The surface this binder covers runs from a short helix, across the side of several strands, to a loop carrying a proline and a tryptophan. It belongs to our target, the inhibitor of cysteine peptidase from Pseudomonadota. All structures and binding outcomes here are computed, with nothing measured at the bench.

The target sequence: MSDRVVTRNDQGRTITVQTGDAIVLRIEENLSTGYNWDIAAESGPVLALQHSEHVAATGGLMGCSGMRLLHFVAQAPGSQPIRLQLRRPWDPPNQAIDQFSVTVVVN

The starting binder, a helical miniprotein of 82 residues: DYYYYYYYLYYFLNYQLRRFARRNPKYRYLDPKFYRDFKKDFIIVIQNPEGREVFKKASPRQRERIFERFLNQYYRQYRVRQ

Predicted structure:
Amino acid sequence: MSDRVVTRNDQGRTITVQTGDAIVLRIEENLSTGYNWDIAAESGPVLALQHSEHVAATGGLMGCSGMRLLHFVAQAPGSQPIRLQLRRPWDPPNQAIDQFSVTVVVN
Amino acid sequence: DYYYYYYYLYYFLNYQLRRFARRNPKYRYLDPKFYRDFKKDFIIVIQNPEGREVFKKASPRQRERIFERFLNQYYRQYRVRQ
């Protein structure tokens, strides 16, 4: 089983995987700041989002950053973007302070 | 009061989840993992000092809107699976 890890270093890139591959997007997220990642890209038939989770940093200080993990499966050939925005739920809708995007090409 | 506010948030979350499920079918059959993760994350996020002050000063309707934004955000993360 092949897992493809996507991180901040892939910002703006196009990554290529095969149908059936698992993709794990891993991005820093500190929930205690109020900011959390929101998926902004339109759903499509190419990638299936299996689940999302927040994992606390191992050995970090109280209130330290954790990681947001988004688990996808490449379910069909094609091209689909993953777009995220970092927001707080009480801020006005246009107040994202960070963005992330990659394009996934599935063969 | 840490315990009082936490207790209030827990009841608020459960009330709003039930209320939104009654009014919108898309929230009715959520995966148990969704409920657990959403509740855990909401409580951590809204207990941020700024978030807590905003939420405490908010009207009931403003609190509902904050909840709804967060719920919709998390629902989108499950929608691709369905």
């Amino acid at each position: 089983m092949s897992d493809r890890v996507v991180t901040r270093n892939d910002q703006g890139r196009t990554i290529t995987v095969q149908t059936g591959d698992a993709i794990v997007l891993r991005i820093e997220e500190n929930l205690s700041t109020g900011y959390n990642w929101d998926i902004a890209a339109e759903s499509g038939p190419v990638l299936a989002l299996q689940h999302s989770e927040h994992v606390a940093a191992t050995g970090g200080l109280m209130g330290c950053s954790g990681m947001r993990l988004l688990h996808f499966v490449a379910q069909a050939p094609g091209s689909q973007p993953i777009r995220l925005q970092l927001r707080r739920p009480w801020d006005p809708p246009n107040q994202a302070i960070d963005q992330f995007s990659v394009t996934v090409v599935v063969n | 009061d840490y315990y009082y506010y936490y207790y209030y948030l827990y009841y608020f979350l459960n009330y709003q989840l039930r209320r939104f499920a009654r009014r919108n079918p898309k929230y009715r059959y959520l995966d148990p993992k969704f409920y657990r993760d959403f509740k855990k994350d909401f409580i951590i996020v809204i207990q941020n000092p700024e978030g807590r002050e905003v939420f405490k000063k908010a009207s009931p309707r403003q609190r509902e809107r904050i909840f709804e934004r967060f719920l919709n955000q998390y629902y989108r993360q499950y929608r691709v699976r369905q």

The binder's second and third helices meet the target's L31 and W90, while its fourth reaches from that loop to the strands. Each round mutates the running best and is compared with it.

## Round 1

With E50->W + Q77->L, predicted affinity decreases sharply, and the binder can no longer be placed reliably. In its third helix, E50 forms a salt bridge with the target's R88; in its fourth, Q77 hydrogen-bonds to the target's S52 and W37 backbone. Neither replacement can keep those bonds.

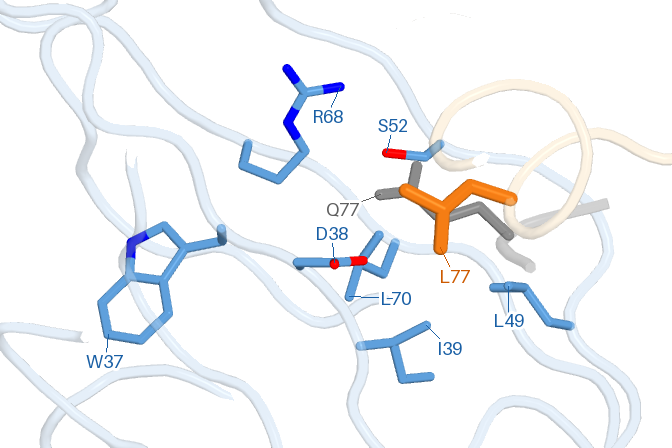
Q77->L near the target's W37, I39 and S52, with the old side chain gray, the new one orange and target residues blue. In every panel, a dashed line is a polar contact in that particular model; the text follows the consensus of the predictions, so the two can differ.

## Round 2

D37->E + E50->K + F70->R + Q73->E also brings a large decrease in predicted affinity, with no trustworthy pose. Lysine would face the target's like-charged R88, arginine replaces a ring resting against its P89, and glutamate puts negative charge by its D38. Any of these could contribute.

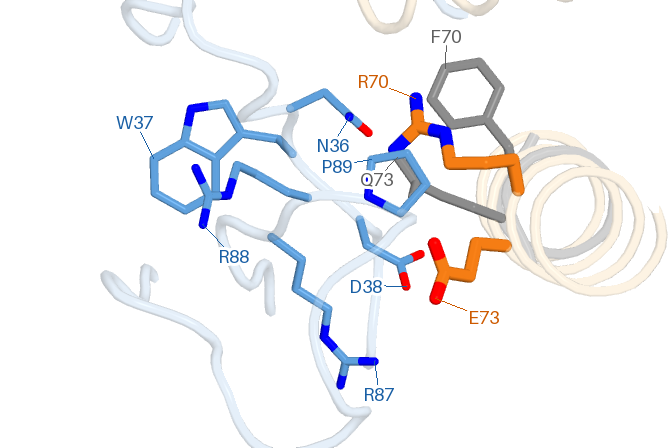
Q73->E + F70->R laid onto the earlier pose, near the target's N36, D38 and P89.

## Round 3

For V45->A + I66->L, predicted affinity decreases steeply and the pose becomes uncertain. Both original side chains lie against the target's P89 and W90, and the binder's V45 also reaches target L31 and G34. Shrinking one and reshaping the other probably loosens this hydrophobic cluster.

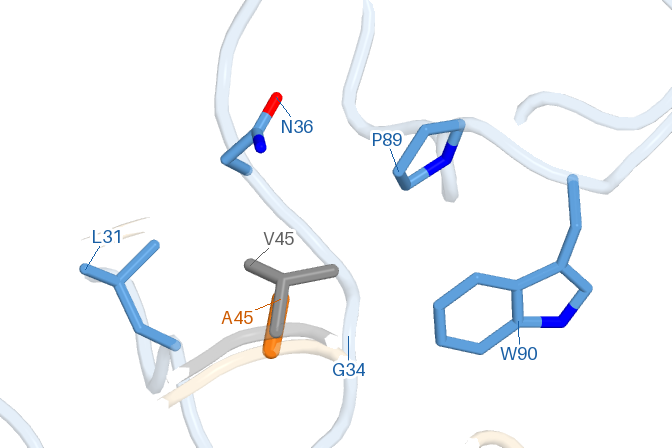
V45->A beside the target's L31, G34, P89 and W90.

## Round 4

Y74->Q + Q77->M increases predicted affinity. Binder position 74 gives up its hydrogen bond to the target's R68. Methionine trades glutamine's side-chain bonds for packing against the target's I39, S52, R68 and L70, and its backbone hydrogen-bonds to that of S52. A flexible, nonpolar chain plausibly suits this partly hydrophobic patch, though the mutations are not tested separately. Both enter the running best.

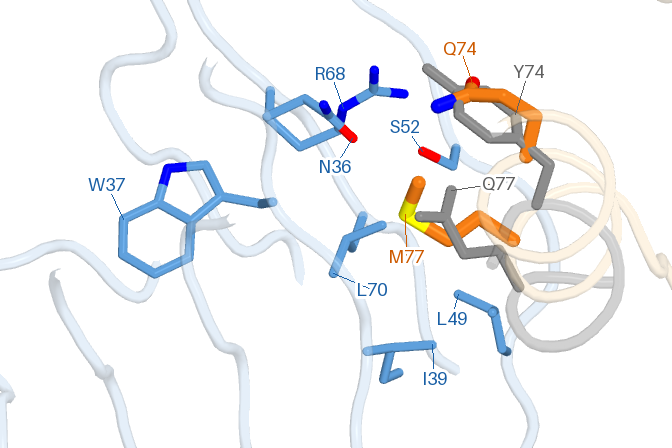
Q77->M + Y74->Q with the target's N36, I39, S52, R68 and L70.

## Round 5

E50->D + R76->Y decreases predicted affinity. Aspartate keeps the salt bridge to the target's R88. Tyrosine, in the binder's fourth helix, finds the target's I39 and L49 but gives up arginine's salt bridge to D38, perhaps a poor exchange.

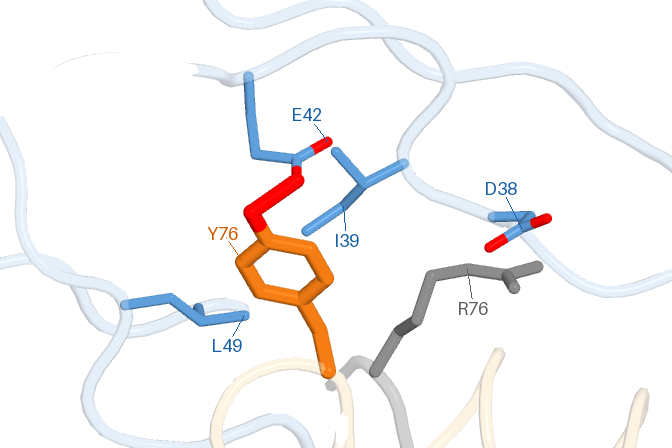
R76->Y near the target's D38, I39 and L49.

## Round 6

After I44->L + Q82->E, predicted affinity decreases substantially. In the binder's second helix, I44 touches the target's L31 and S32, whereas leucine keeps only L31. The binder's M77 also loses target R68, and its terminal residue makes no lasting contact either way. These small shifts do not explain so large a drop.

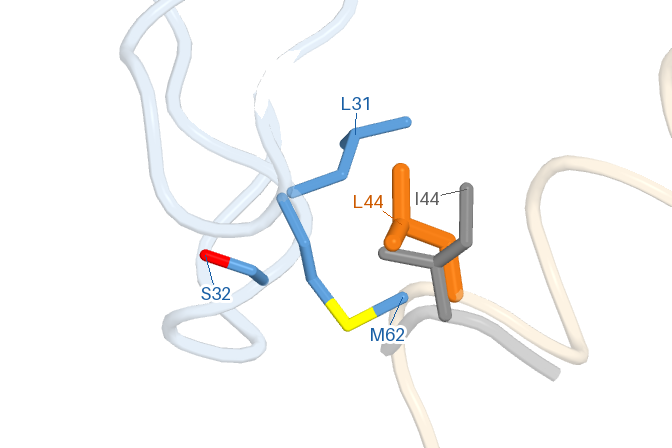
I44->L beside the target's L31 and S32.

## Round 7

Predicted affinity increases with V45->I + R81->N. Isoleucine retains valine's contacts with the target's L31, G34, P89 and W90 and extends to N36, although the binder's F70 and M77 shed some packing. Binder position 81 now has no consistent partner with either side chain, so better filling at 45 is the likelier cause. We carry both mutations forward.

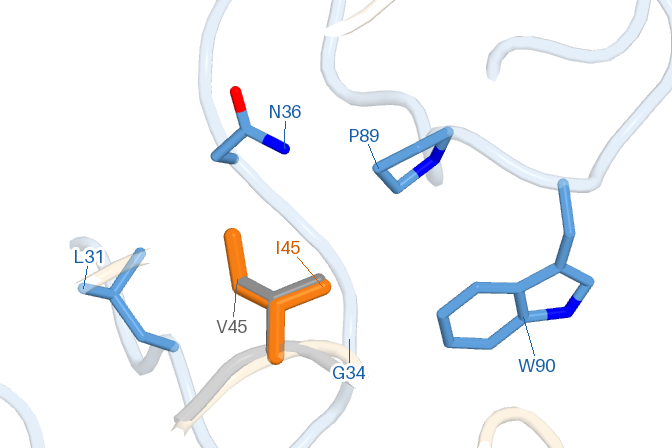
V45->I among the target's L31, G34, N36, P89 and W90.

## Round 8

I45->E + G51->R + Q73->S + R76->H produces a large decrease in predicted affinity and leaves the pose unresolved. Glutamate would bury a charge against the target's L31 and W90, and arginine adds bulk near that tryptophan. Serine and histidine probably cannot preserve the bonds to the target's N36, W37 and D38.

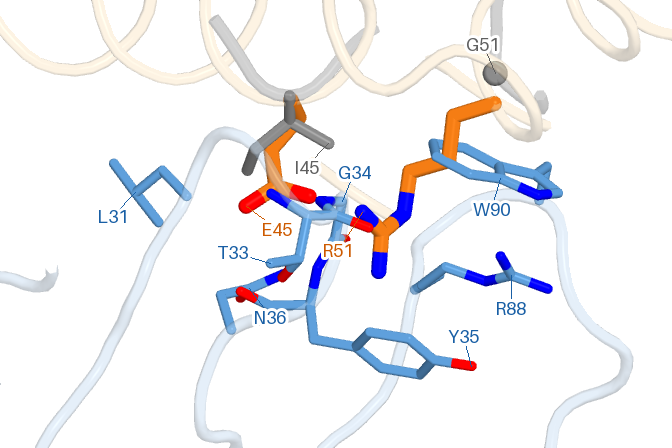
I45->E + G51->R laid onto the earlier pose, near the target's L31, G34 and W90.

## Round 9

Y6->R + Y15->R leaves predicted affinity essentially unchanged. Both positions sit in the binder's first helix and make no sustained target contact before or after. The running best stays.

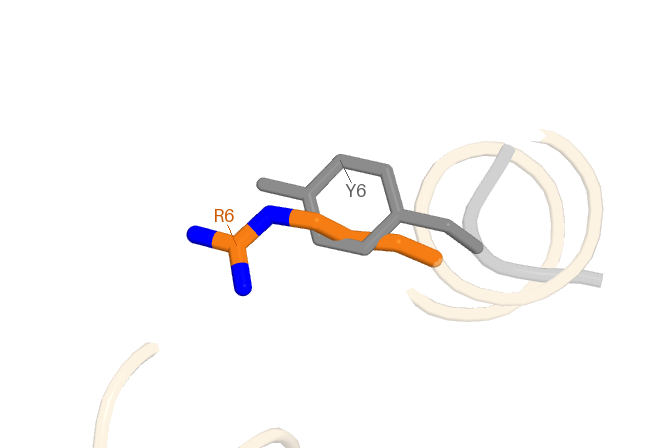
Y6->R, with no target residue close enough to draw.

## Round 10

With I44->L + R79->H, predicted affinity decreases. Leucine again keeps the target's L31 and loses S32, while binder position 79 only grazes the target with either residue. The repetition suggests that isoleucine's branching fits this short target helix better.

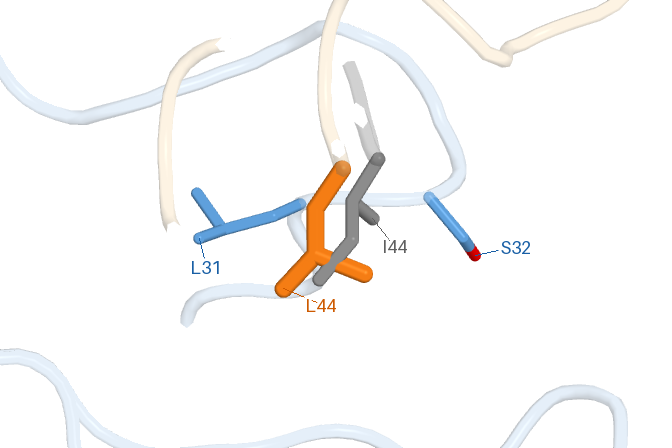
I44->L next to the target's L31 and S32.

## Round 11

The pair E50->D + V80->A decreases predicted affinity too. The salt bridge to the target's R88 survives, and position 80, in the binder's tail, is marginal before and after. Aspartate's shorter reach may be a handicap, but the contacts give no clear explanation.

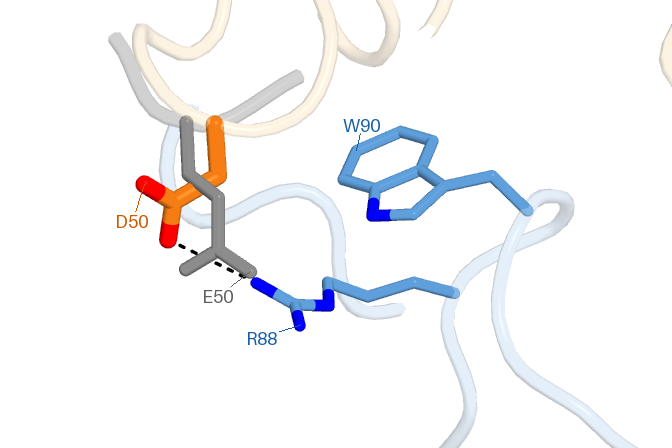
E50->D with the target's R88 and W90.

## Round 12

Predicted affinity holds about steady with I46->L + N48->S. Leucine, like isoleucine, leans on the target's W90. In the binder's loop, serine still touches target T33 but loses asparagine's contact with W90 and its hydrogen bonds to the S32 and T33 backbone. A salt bridge from binder D41 to target R68 may compensate. Neither mutation is kept this round.

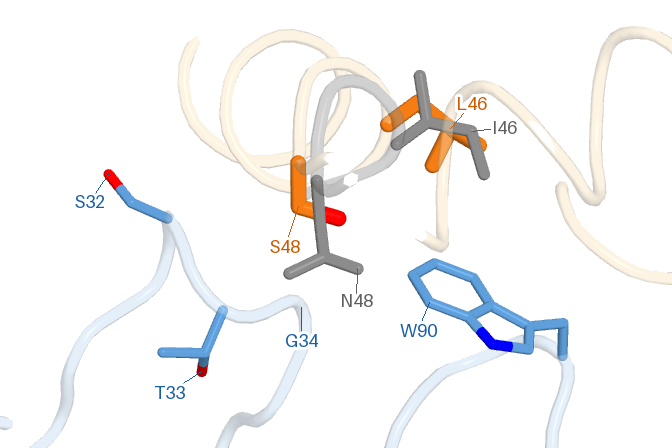
N48->S + I46->L near the target's S32, T33 and W90.

## Round 13

V54->W + R69->N + Q73->T + M77->I decreases predicted affinity heavily. Tryptophan keeps valine's contact with the target's W90, but the binder's fourth helix loses much of its hold. Positions 69 and 77 disengage, threonine bonds to the target's D38 in place of N36 and W37, and the binder's R76 loses its salt bridge.

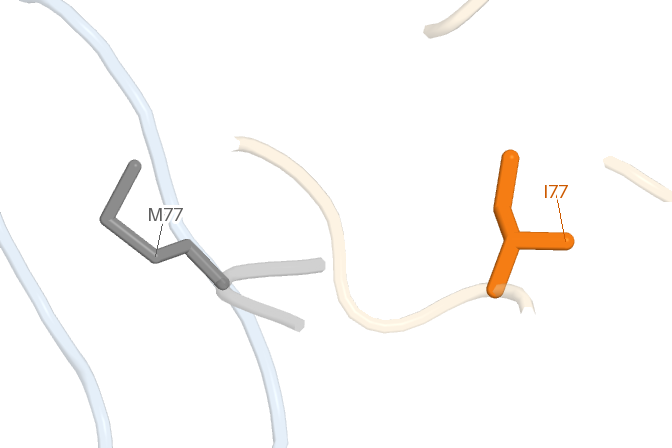
M77->I with the old binder laid onto the new pose and no target residue close enough to draw.

## Round 14

A large decrease in predicted affinity follows E50->Y + Q73->M. Tyrosine lies against the target's R88 and W90, and methionine against its D38 and R87. Gone are the salt bridge to R88 and glutamine's hydrogen bonds to N36 and W37, suggesting that packing alone cannot replace these polar links.

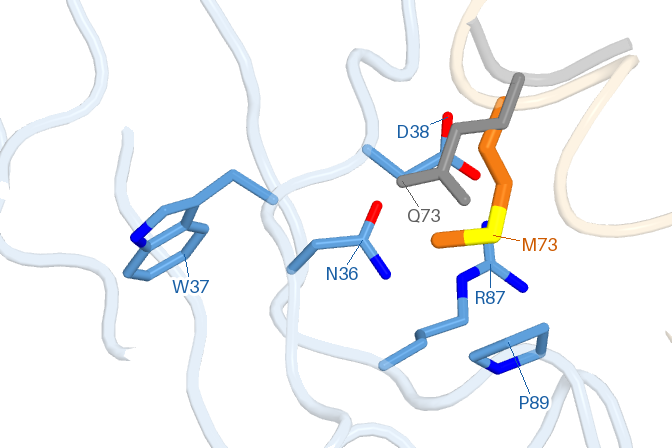
Q73->M near the target's N36, W37, D38 and R87.

## Round 15

With Q74->V + R76->D, predicted affinity decreases sharply, and no dependable complex emerges. The binder's Q74 only brushes the target, so suspicion falls on aspartate, which would turn the attraction to target D38 into repulsion.

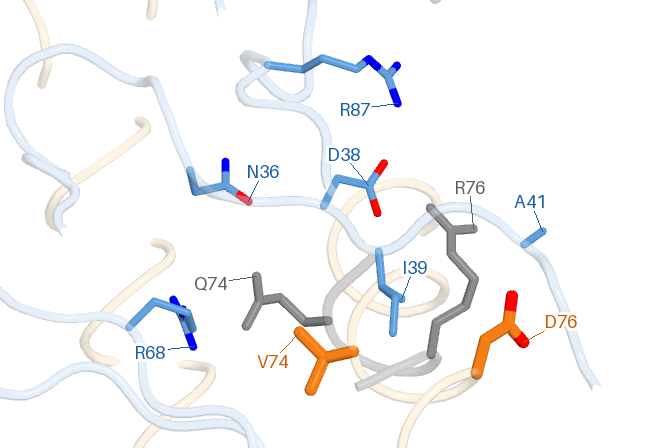
R76->D + Q74->V near the target's N36, D38 and R68.

## Round 16

F70->V + M77->Y greatly decreases predicted affinity, leaving the binder's placement in doubt. Valine may be too short to reach the target's P89 as phenylalanine does, and a rigid ring may not fit where methionine meets the target's I39 and S52.

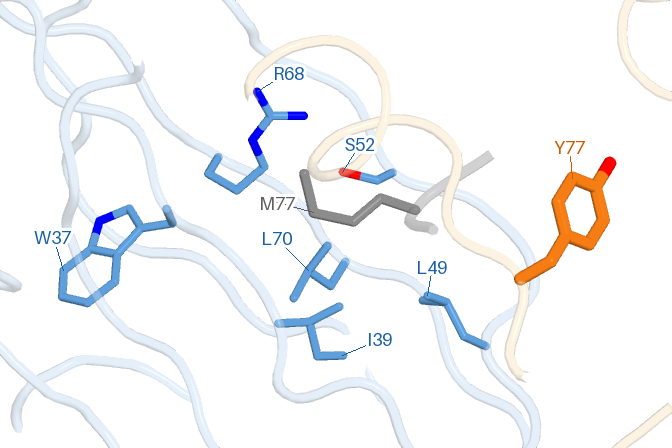
M77->Y laid onto the earlier pose, near the target's I39, S52, R68 and L70.

## Round 17

For N48->L + F70->I + Q73->N + V80->S, predicted affinity again decreases steeply, without a credible pose. Leucine cannot make asparagine's bonds to the target's helix, and isoleucine removes the ring beside its P89. At binder position 73, asparagine keeps the amide but may fall short of the target's N36 and W37.

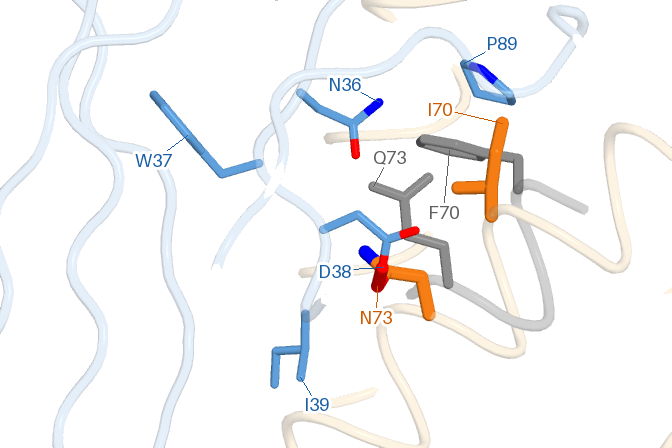
Q73->N + F70->I near the target's N36, W37, D38 and P89.

## Round 18

R19->K + K40->R + I46->L + N48->S increases predicted affinity. The mutations at 46 and 48 give the same contacts as in round 12, where they are neutral together, so the gain seems to need the other pair. Binder position 19 stays off the interface, but R40 newly hydrogen-bonds to the target's H54 backbone, making it the likelier contributor. The binder's K33 also gains a salt bridge to target E53, and its E50 settles against target W90. All four mutations join the running best.

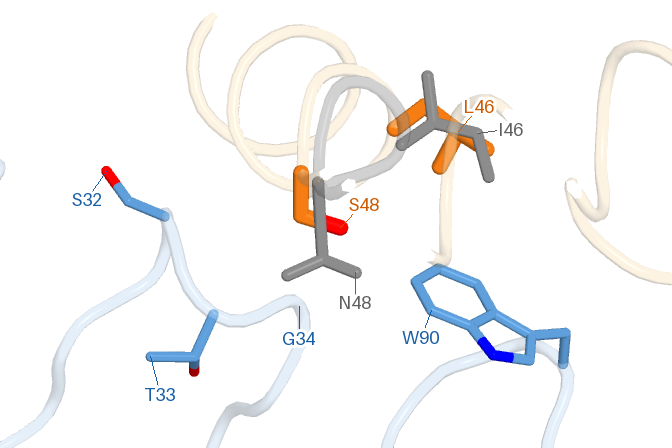
N48->S + I46->L beside the target's S32, T33 and W90.

## Round 19

Under R40->K + I44->E + L46->F + S48->T, predicted affinity decreases greatly. Lysine keeps the bond to the target's H54, so that bond does not require arginine. Glutamate loses target S32 and puts a charge against the hydrophobic L31, a likely penalty. Phenylalanine adds target P89 while the binder's I66 loses W90, and threonine shifts from target T33 to S32.

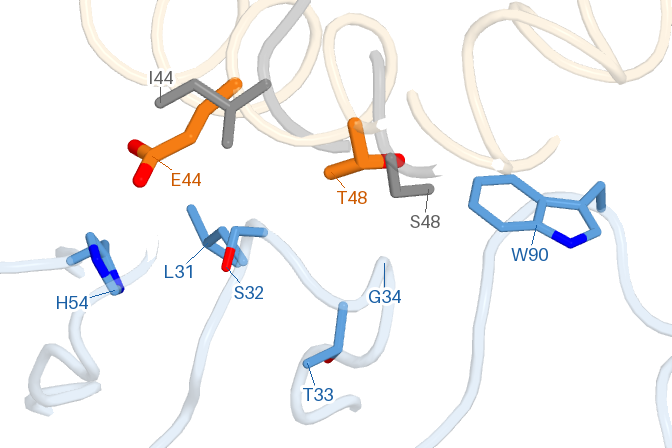
S48->T + I44->E near the target's L31, S32 and T33.

## What this target wants

The overall best comes from round 18, with a large increase in predicted affinity over the start. It carries R19->K + K40->R + V45->I + I46->L + N48->S + Y74->Q + Q77->M + R81->N.

The final sequence: DYYYYYYYLYYFLNYQLRKFARRNPKYRYLDPKFYRDFKRDFIIILQSPEGREVFKKASPRQRERIFERFLNQQYRMYRVNQ

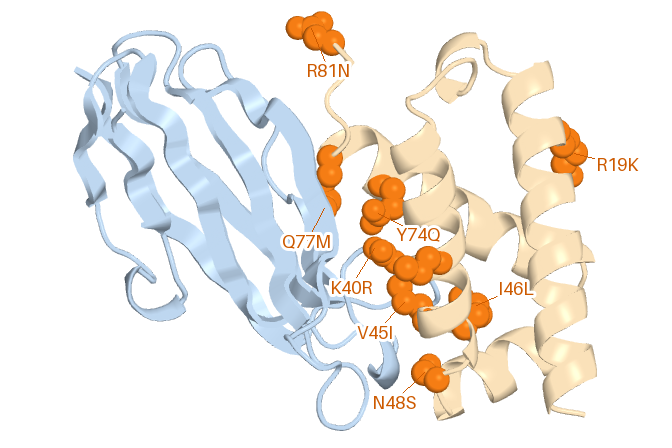
The whole final complex, with the target pale blue, the binder pale orange and side chains that differ from the start as orange spheres.

Since mutations always come in groups, preferences at single positions are inferences. The predictions favor a close hydrophobic fit over the target's L31, P89 and W90: isoleucine at binder positions 44 and 45, leucine or isoleucine at 46, and V54, I66 and F70 alongside. On the target's strands, they favor a flexible methionine at binder position 77, against I39 and S52.

Around that packing, they favor polar side chains of the right length and charge. Binder E50 pairs with target R88, binder Q73 with target N36 and the W37 backbone, and binder R76 with target D38. Binder R40 and K33 extend the interface to the target's H54 and E53, while binder position 48 accepts serine or asparagine.

The predictions argue against charges at binder positions 44 and 45, smaller side chains at 45 or 70, and reversing, shortening or removing the polar groups at 50, 73 and 76. The binder's first helix appears tolerant at the positions tried, probably because they lie outside the interface.